# Substitutions in a nanobody designed against a bacterial BrnT family toxin

Target, a BrnT family toxin: MNFDWDESKNSINRDKHGVSFEDAQEAFFDPHRLIRADTLHSNTEPRFFCYGMVADRVLTVRFNLHDGSIRIFGAAWWWKGAWEYENR

Starting nanobody, numbered sequentially along the chain: QVQLVESGGGLVQAGGSLRLSCAASGITSIFDIMAWYRQDPGKQRALVARIYRSGSTYYDDSVKGRFTISRDNAKNTVHLQMNSLKPEDTAVYYCNAVSLSILKSYWGQGTQVTVSS

Here is the predicted structure of the unmutated complex.
Amino acid sequence: MNFDWDESKNSINRDKHGVSFEDAQEAFFDPHRLIRADTLHSNTEPRFFCYGMVADRVLTVRFNLHDGSIRIFGAAWWWKGAWEYENR
Amino acid sequence: QVQLVESGGGLVQAGGSLRLSCAASGITSIFDIMAWYRQDPGKQRALVARIYRSGSTYYDDSVKGRFTISRDNAKNTVHLQMNSLKPEDTAVYYCNAVSLSILKSYWGQGTQVTVSS
């Protein structure tokens, strides 16, 4: 699995949500991860959520699929993601 | 090697119909999401219609009631029935398919649709 991201977005995300995209990659290696389409924000390209365990909490990771890589553009511990993960 | 091949584009008069098809090769699993996007010169691609493995669909408002997306999961094909075509529907149409099990997204080469007045 290959990951990439915009480093300026990573910096903003760390400041705003307290999680780096380096750490967010771990959600994808959770064997119980959940992937959902982001139907509201896929107008120009397919976008997705990954819900996965990182540091004993469910992290929501926003990503798209670009040139064989998982491109991360957001991550946070949103309650809706934890609910989706637990109530699947 | 996964390939998506579009067909069915061409020139048609306003009010006419076209049926686009997209066939996948090089993969044995069923795609989770298949879609048609369009691209106008100098613009980004825009979603036209999407269909999930379940059969659930989504349409851009500009094509609702005129276009119908369908898929055949056994053949890994997706179709776009385009009825009541307008000159504004002129664009290159791209097939898109996503496998969530391997986290891969694939695009076709595009097929030109031209609607003359």
């Amino acid at each position: 699995m290959n990951f990439d991201w915009d480093e300026s977005k990573n910096s903003i995300n760390r400041d705003k949500h307290g999680v780096s995209f380096e750490d967010a990659q771990e959600a994808f290696f959770d064997p119980h991860r959940l992937i959902r389409a982001d139907t509201l924000h896929s107008n120009t390209e397919p976008r997705f959520f990954c819900y996965g365990m990182v540091a004993d909490r469910v992290l929501t990771v926003r990503f798209n699929l670009h040139d064989g890589s998982i491109r991360i553009f957001g991550a946070a511990w949103w309650w809706k993601g934890a609910w989706e993960y637990e109530n699947r | 090697q996964v390939q998506l091949v579009e067909s069915g584009g061409g020139l048609v008069q306003a009010g006419g119909s076209l049926r686009l098809s997209c066939a996948a090769s090089g993969i044995t699993s069923i795609f989770d999401i298949m879609a048609w996007y369009r691209q106008d010169p100098g613009k980004q691609r825009a979603l036209v219609a999407r269909i999930y493995r379940s059969g659930s669909t989504y349409y851009d408002d500009s094509v609702k009631g005129r276009f119908t997306i369908s898929r055949d999961n056994a053949k890994n094909t997706v179709h776009l029935q385009m009825n009541s075509l307008k000159p504004e529907d002129t664009a290159v149409y791209y097939c898109n398919a996503v496998s969530l099990s391997i986290l891969k997204s694939y695009w076709g080469q595009g097929t030109q649709v031209t609607v003359s007045s």

All structures and binding outcomes here are computed predictions, not measurements.

## Trial 1: Y52G and L100K

Y52G and L100K are predicted to leave binding about unchanged from the starting design. In CDR2, glycine gives up only marginal contacts with target Ala37 and Thr39. In CDR3, Lys100 loses leucine's contact with target Phe48 but still meets Ile35 and hydrogen-bonds to its backbone, which may compensate. The starting design remains the current lead.

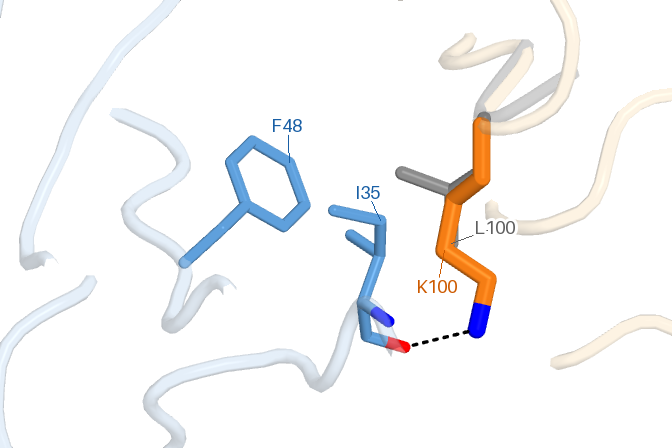
L100K near target Ile35 and Phe48, with the old side chain gray, the new one orange and target residues blue. Only one of the repeated predictions is pictured each time, with dashes for its possible hydrogen bonds; the discussion ignores those that don't recur across predictions.

## Trial 2: Y52W and L100F

Introducing Y52W and L100F loosens predicted binding. The variant cannot be placed reliably on the target, so its contacts offer no explanation. Either larger side chain might cause crowding, and neither is kept.

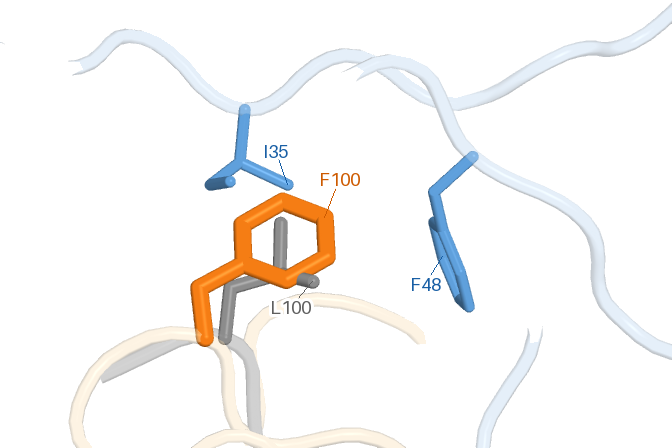
L100F with target Ile35 and Phe48.

## Trial 3: I33V, N96K and L100M

With I33V, N96K and L100M in place, modelled binding is about the same as for the current lead. Val33 in CDR1 settles against target Pro46 and Phe48, and flexible Met100 extends leucine's contacts to target Phe63 and Leu65. Lys96, however, loses asparagine's contact with target Pro46 and only grazes Glu45. Gains and losses may cancel, and the lead is unchanged.

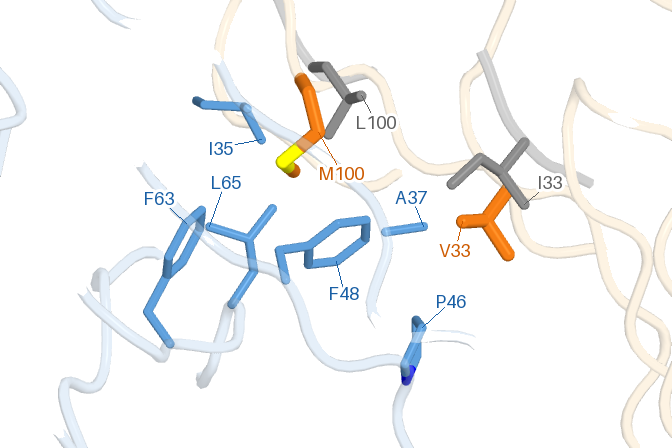
L100M and I33V with target Ile35, Ala37, Pro46, Phe48, Phe63 and Leu65.

## Trial 4: I102T and K104Q

After I102T and K104Q in CDR3, predicted binding moves upward. Local contacts do not explain this: position 102 makes no lasting contact either way, and position 104 still only brushes target Leu65 and Gly68. Elsewhere, binder Ile33 now rests on target Pro46 and Phe48, framework Tyr37 moves its hydrogen bond from the backbone of target Ser42 to that of Thr44, and binder Leu47 loses its backbone bond to target Asn43. The effect may be indirect. Both substitutions enter the current lead.

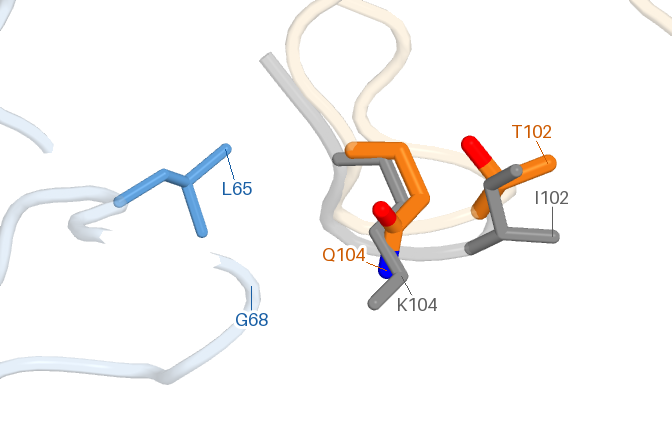
K104Q and I102T with target Leu65 and Gly68.

## Trial 5: Y58N and S105Q

Y58N and S105Q are predicted to make a poorer binder than the current lead. Asn58 in CDR2 comes just within reach of target Thr39. Gln105 in CDR3, longer than serine, contacts target Pro46 and Leu65 and hydrogen-bonds to the Leu65 backbone. These added contacts do not account for the decline, and the pair is set aside.

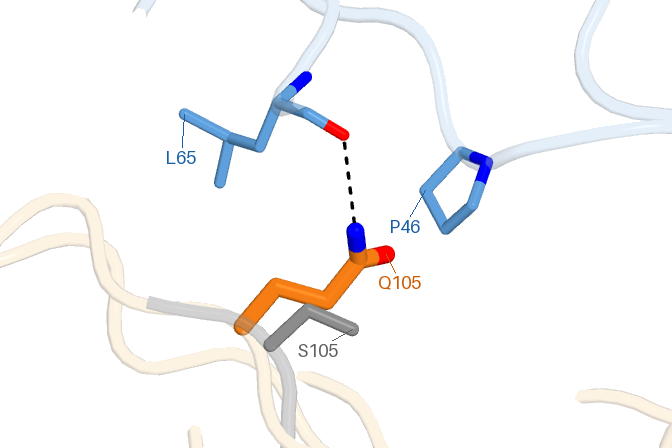
S105Q with target Pro46 and Leu65.

## Trial 6: I33L and S105Q

Introducing I33L and S105Q holds predicted binding steady. Leu33 covers target Pro46 and Phe48 as isoleucine does, suggesting that either aliphatic shape suits this nonpolar surface. Gln105 here only skims target Leu65, like serine. Neither is adopted.

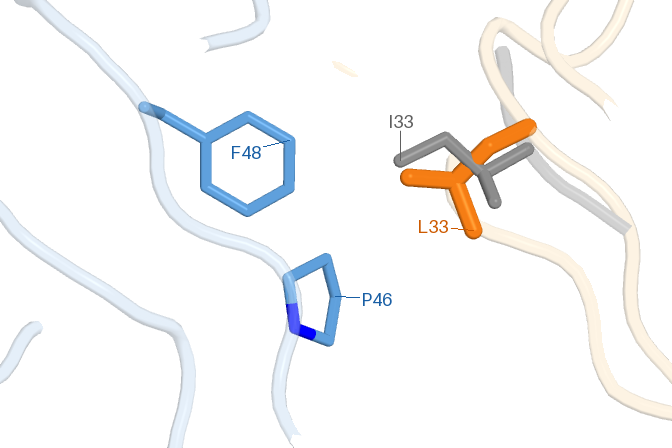
I33L with target Pro46 and Phe48.

## Trial 7: L100M and L103A

With L100M and L103A, computed binding roughly matches the current lead, though in a different pose. Small Ala103 leaves target Ile35 and Phe63 for Gly68 and Ser69. Met100 loses target Phe48 but contacts Phe28, Ile35, Phe63 and Ile70, apparently filling the hydrophobic site that Leu103 vacates. The lead stands.

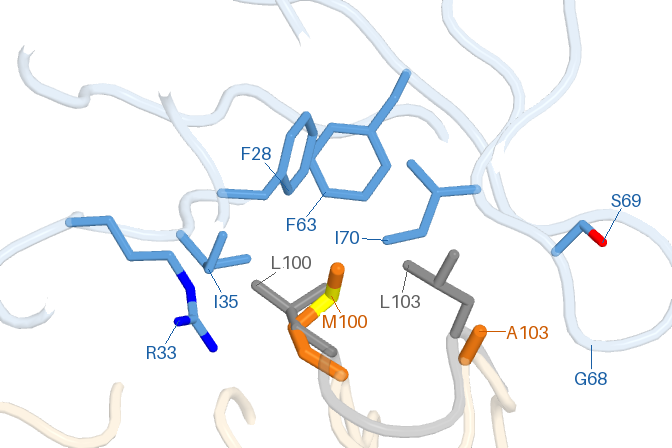
L100M and L103A, with the old binder laid onto the new pose, near target Phe28, Ile35, Phe63, Gly68, Ser69 and Ile70.

## Trial 8: S56V, Y58N and S105Q

Modelled binding rises after S56V, Y58N and S105Q. Val56 and Asn58 make light contact with target Thr39, Gln105 hydrogen-bonds to the backbone of target Leu65, and binder Val98 eases away from target Phe48. Only S56V separates this variant from trial 5, so valine appears decisive in this combination. Its nonpolar branch may suit threonine's methyl group, although so faint a contact is a partial explanation at best. All three are carried forward.

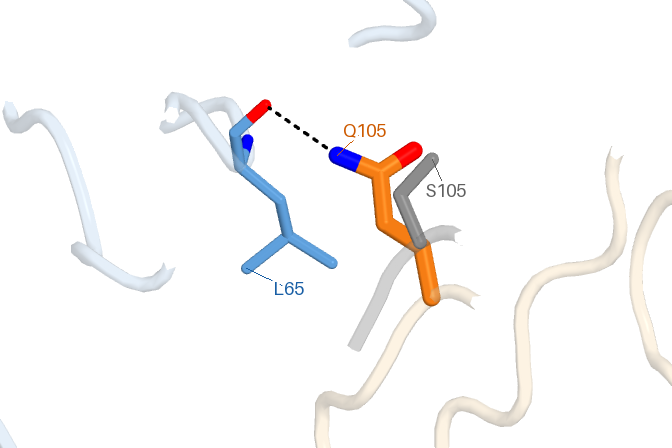
S105Q with target Leu65.

## Trial 9: R50I and L103T

R50I and L103T are predicted to leave a poorer binder, with a different pose. Arg50 in CDR2 hydrogen-bonds to the backbone of target Asn43 and Thr44 and lies against Pro46; isoleucine cannot form those bonds and only grazes Ala37. The smaller, polar Thr103 moves from target Ile35 and Phe63 to Gly68, Ser69 and Ile70. Either loss could be responsible, and the lead is retained.

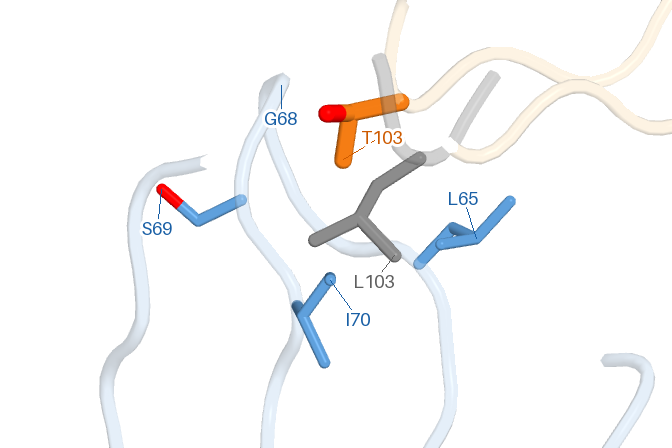
L103T, with the old binder laid onto the new pose, near target Leu65, Gly68, Ser69 and Ile70.

## Trial 10: I33M and R50S

Introducing I33M and R50S gives looser predicted binding. Met33 keeps target Pro46 but loses Phe48. Ser50 seems too short to reach the target loop that arginine holds, and binder Tyr37 also loses its bond to the target Thr44 backbone. New nonpolar contacts from binder Leu47, Val56 and Val98 apparently fail to compensate, and the variant is dropped.

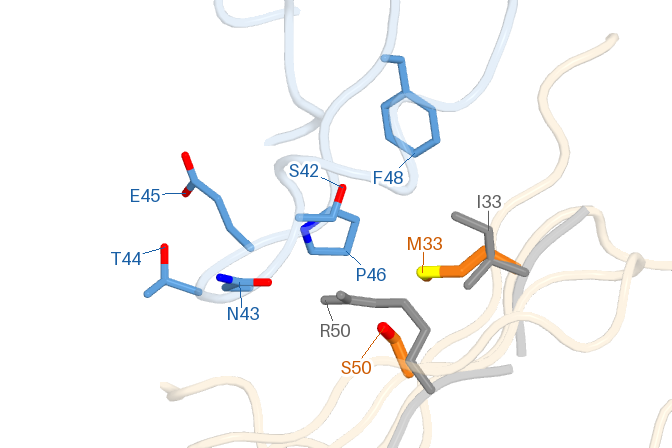
R50S and I33M with target Ser42 through Pro46 and Phe48.

## Trial 11: R50K and V98L

With R50K and V98L, predicted binding is far weaker than for the current lead, and no reliable pose emerges. Lysine keeps the charge but lacks arginine's planar array of hydrogen-bond donors, which may matter at the target's Asn43 and Thr44 backbone. Leu98 in CDR3 could also be at fault. Both are discarded.

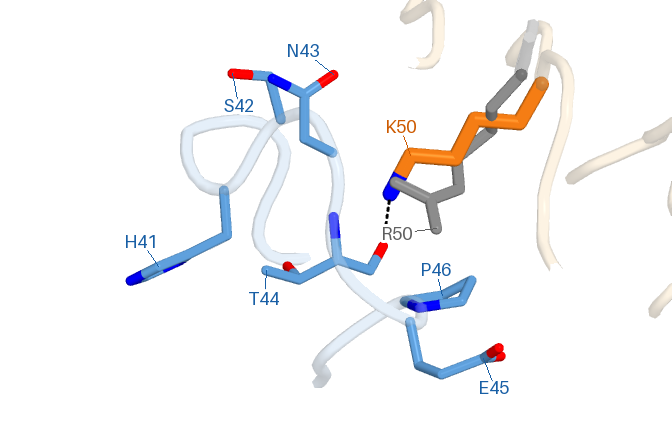
R50K with target His41 through Pro46.

## Trial 12: R50Y and L103F

After R50Y and L103F, modelled binding moves downward and the pose shifts. Tyr50 exchanges arginine's hydrogen bonds for contact with target Ala37 and Thr39. Phe103 spreads beyond target Ile35 and Phe63 to Met1, Phe28, Arg33, Leu65 and Ile70. This broader coverage seemingly cannot offset the loss of arginine's bonds, and the lead stays.

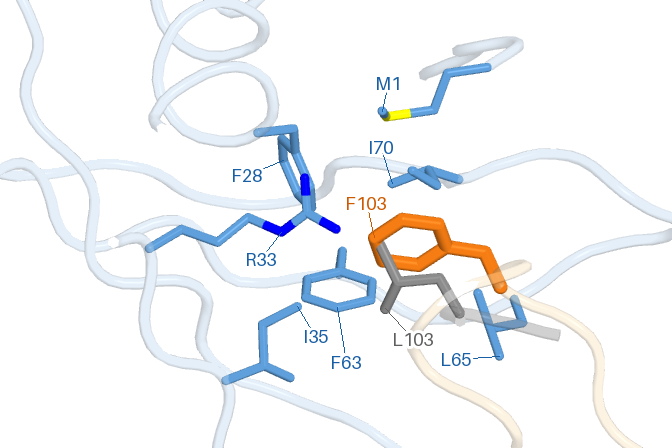
L103F with target Met1, Phe28, Arg33, Ile35, Phe63, Leu65 and Ile70.

## Trial 13: I33S, Y52H and S101P

I33S, Y52H and S101P are predicted to make a far poorer binder, whose placement is uncertain. In the current lead, Tyr52 lies against target Ala37 and Thr39 and hydrogen-bonds to Ser42. Histidine may cover less of that surface, Ser33 removes a hydrophobic partner for target Pro46 and Phe48, and Pro101 could distort CDR3. The effects cannot be separated, and none of the three is kept.

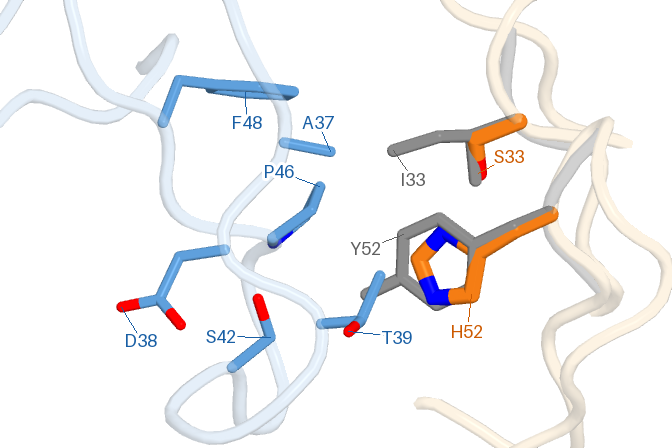
Y52H and I33S, with the variant laid onto the earlier design's pose, near target Ala37, Asp38, Thr39, Ser42, Pro46 and Phe48.

## Trial 14: Y52A and S101Y

Introducing Y52A and S101Y sharply loosens predicted binding. Ala52 loses all of tyrosine's contacts, while Tyr101 only brushes target Arg33. The pose shifts, and binder Arg50 loses its bond to the target Asn43 backbone. Glycine at 52 is tolerated in trial 1, when tyrosine is scarcely engaged, so the ring may matter only once it is seated. The lead is unchanged.

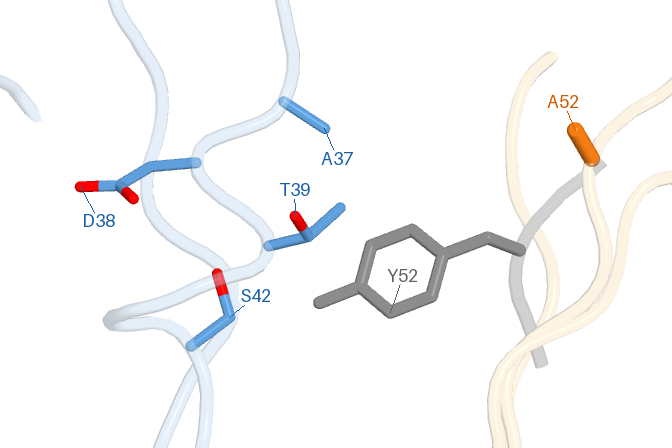
Y52A with target Ala37, Asp38, Thr39 and Ser42.

## Trial 15: Y52F and L103F

With Y52F and L103F, computed binding stays level with the current lead. Phe52 keeps target Ala37 and Thr39 without the hydrogen bond to Ser42, suggesting that the ring matters more than the hydroxyl. Phe103 makes the same broad contacts as in trial 12, pointing to R50Y as the likelier liability there. Neither substitution is adopted.

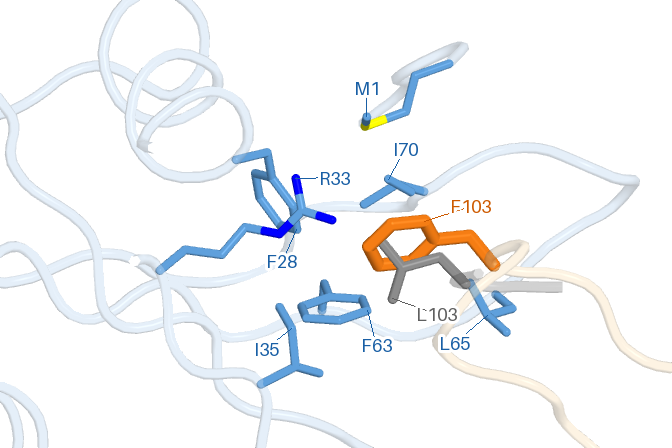
L103F with target Met1, Phe28, Arg33, Ile35, Phe63, Leu65 and Ile70.

## Trial 16: T57I and V98I

Predicted binding improves after T57I and V98I. Val98 only skirts target Phe48 and Leu65, whereas isoleucine, one carbon larger, sits against Pro46 and Phe48. Position 57 in CDR2 stays out of steady contact, and binder Gln105 loses its bond to target Leu65. Fuller hydrophobic packing at 98 is a plausible cause, although the two substitutions are not separated. Both are carried forward.

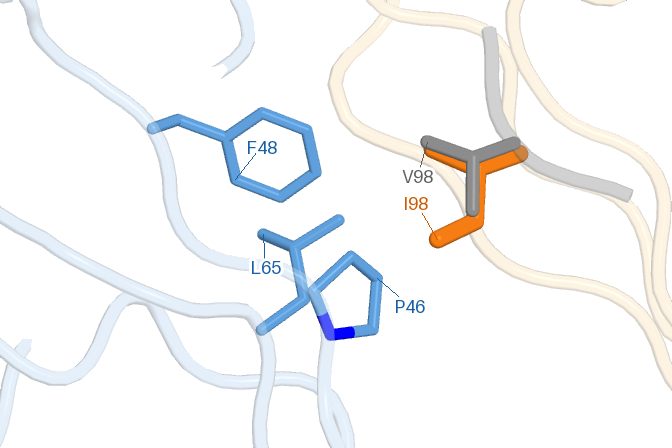
V98I with target Pro46, Phe48 and Leu65.

## The resulting design

The trial 16 variant is the best overall, with a confidently modelled interface and far better predicted binding than the start. It carries S56V, T57I, Y58N, V98I, I102T, K104Q and S105Q.

Final nanobody: QVQLVESGGGLVQAGGSLRLSCAASGITSIFDIMAWYRQDPGKQRALVARIYRSGVINYDDSVKGRFTISRDNAKNTVHLQMNSLKPEDTAVYYCNAISLSTLQQYWGQGTQVTVSS

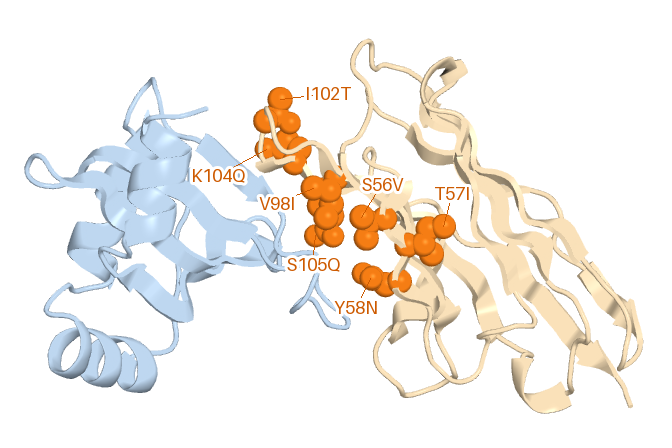
The final complex, with the target pale blue, the binder pale orange and side chains that differ from the start as orange spheres.

## What the target wants from a binder

The predictions favor aliphatic side chains over the target's hydrophobic strands and neighboring residues: binder Ile33 and Ile98 against Pro46 and Phe48, Leu100 against Ile35 and Phe48, and Leu103 against Phe28, Ile35 and Phe63. Leucine at 33, methionine at 100 and phenylalanine at 103 appear tolerated, without a predicted gain.

At the adjacent target loop, they favor hydrogen-bond donors directed at the backbone: binder Arg50 to Asn43 and Thr44, and Tyr37 to Thr44. Tyrosine or phenylalanine at 52 suits target Ala37 and Thr39, with Val56 also against Thr39.

They disfavor replacing binder Arg50, even with lysine, as well as shrinking a seated ring at 52 or placing serine at 33, although each of these is tested only alongside other substitutions. Additional contacts alone do not ensure stronger predicted binding.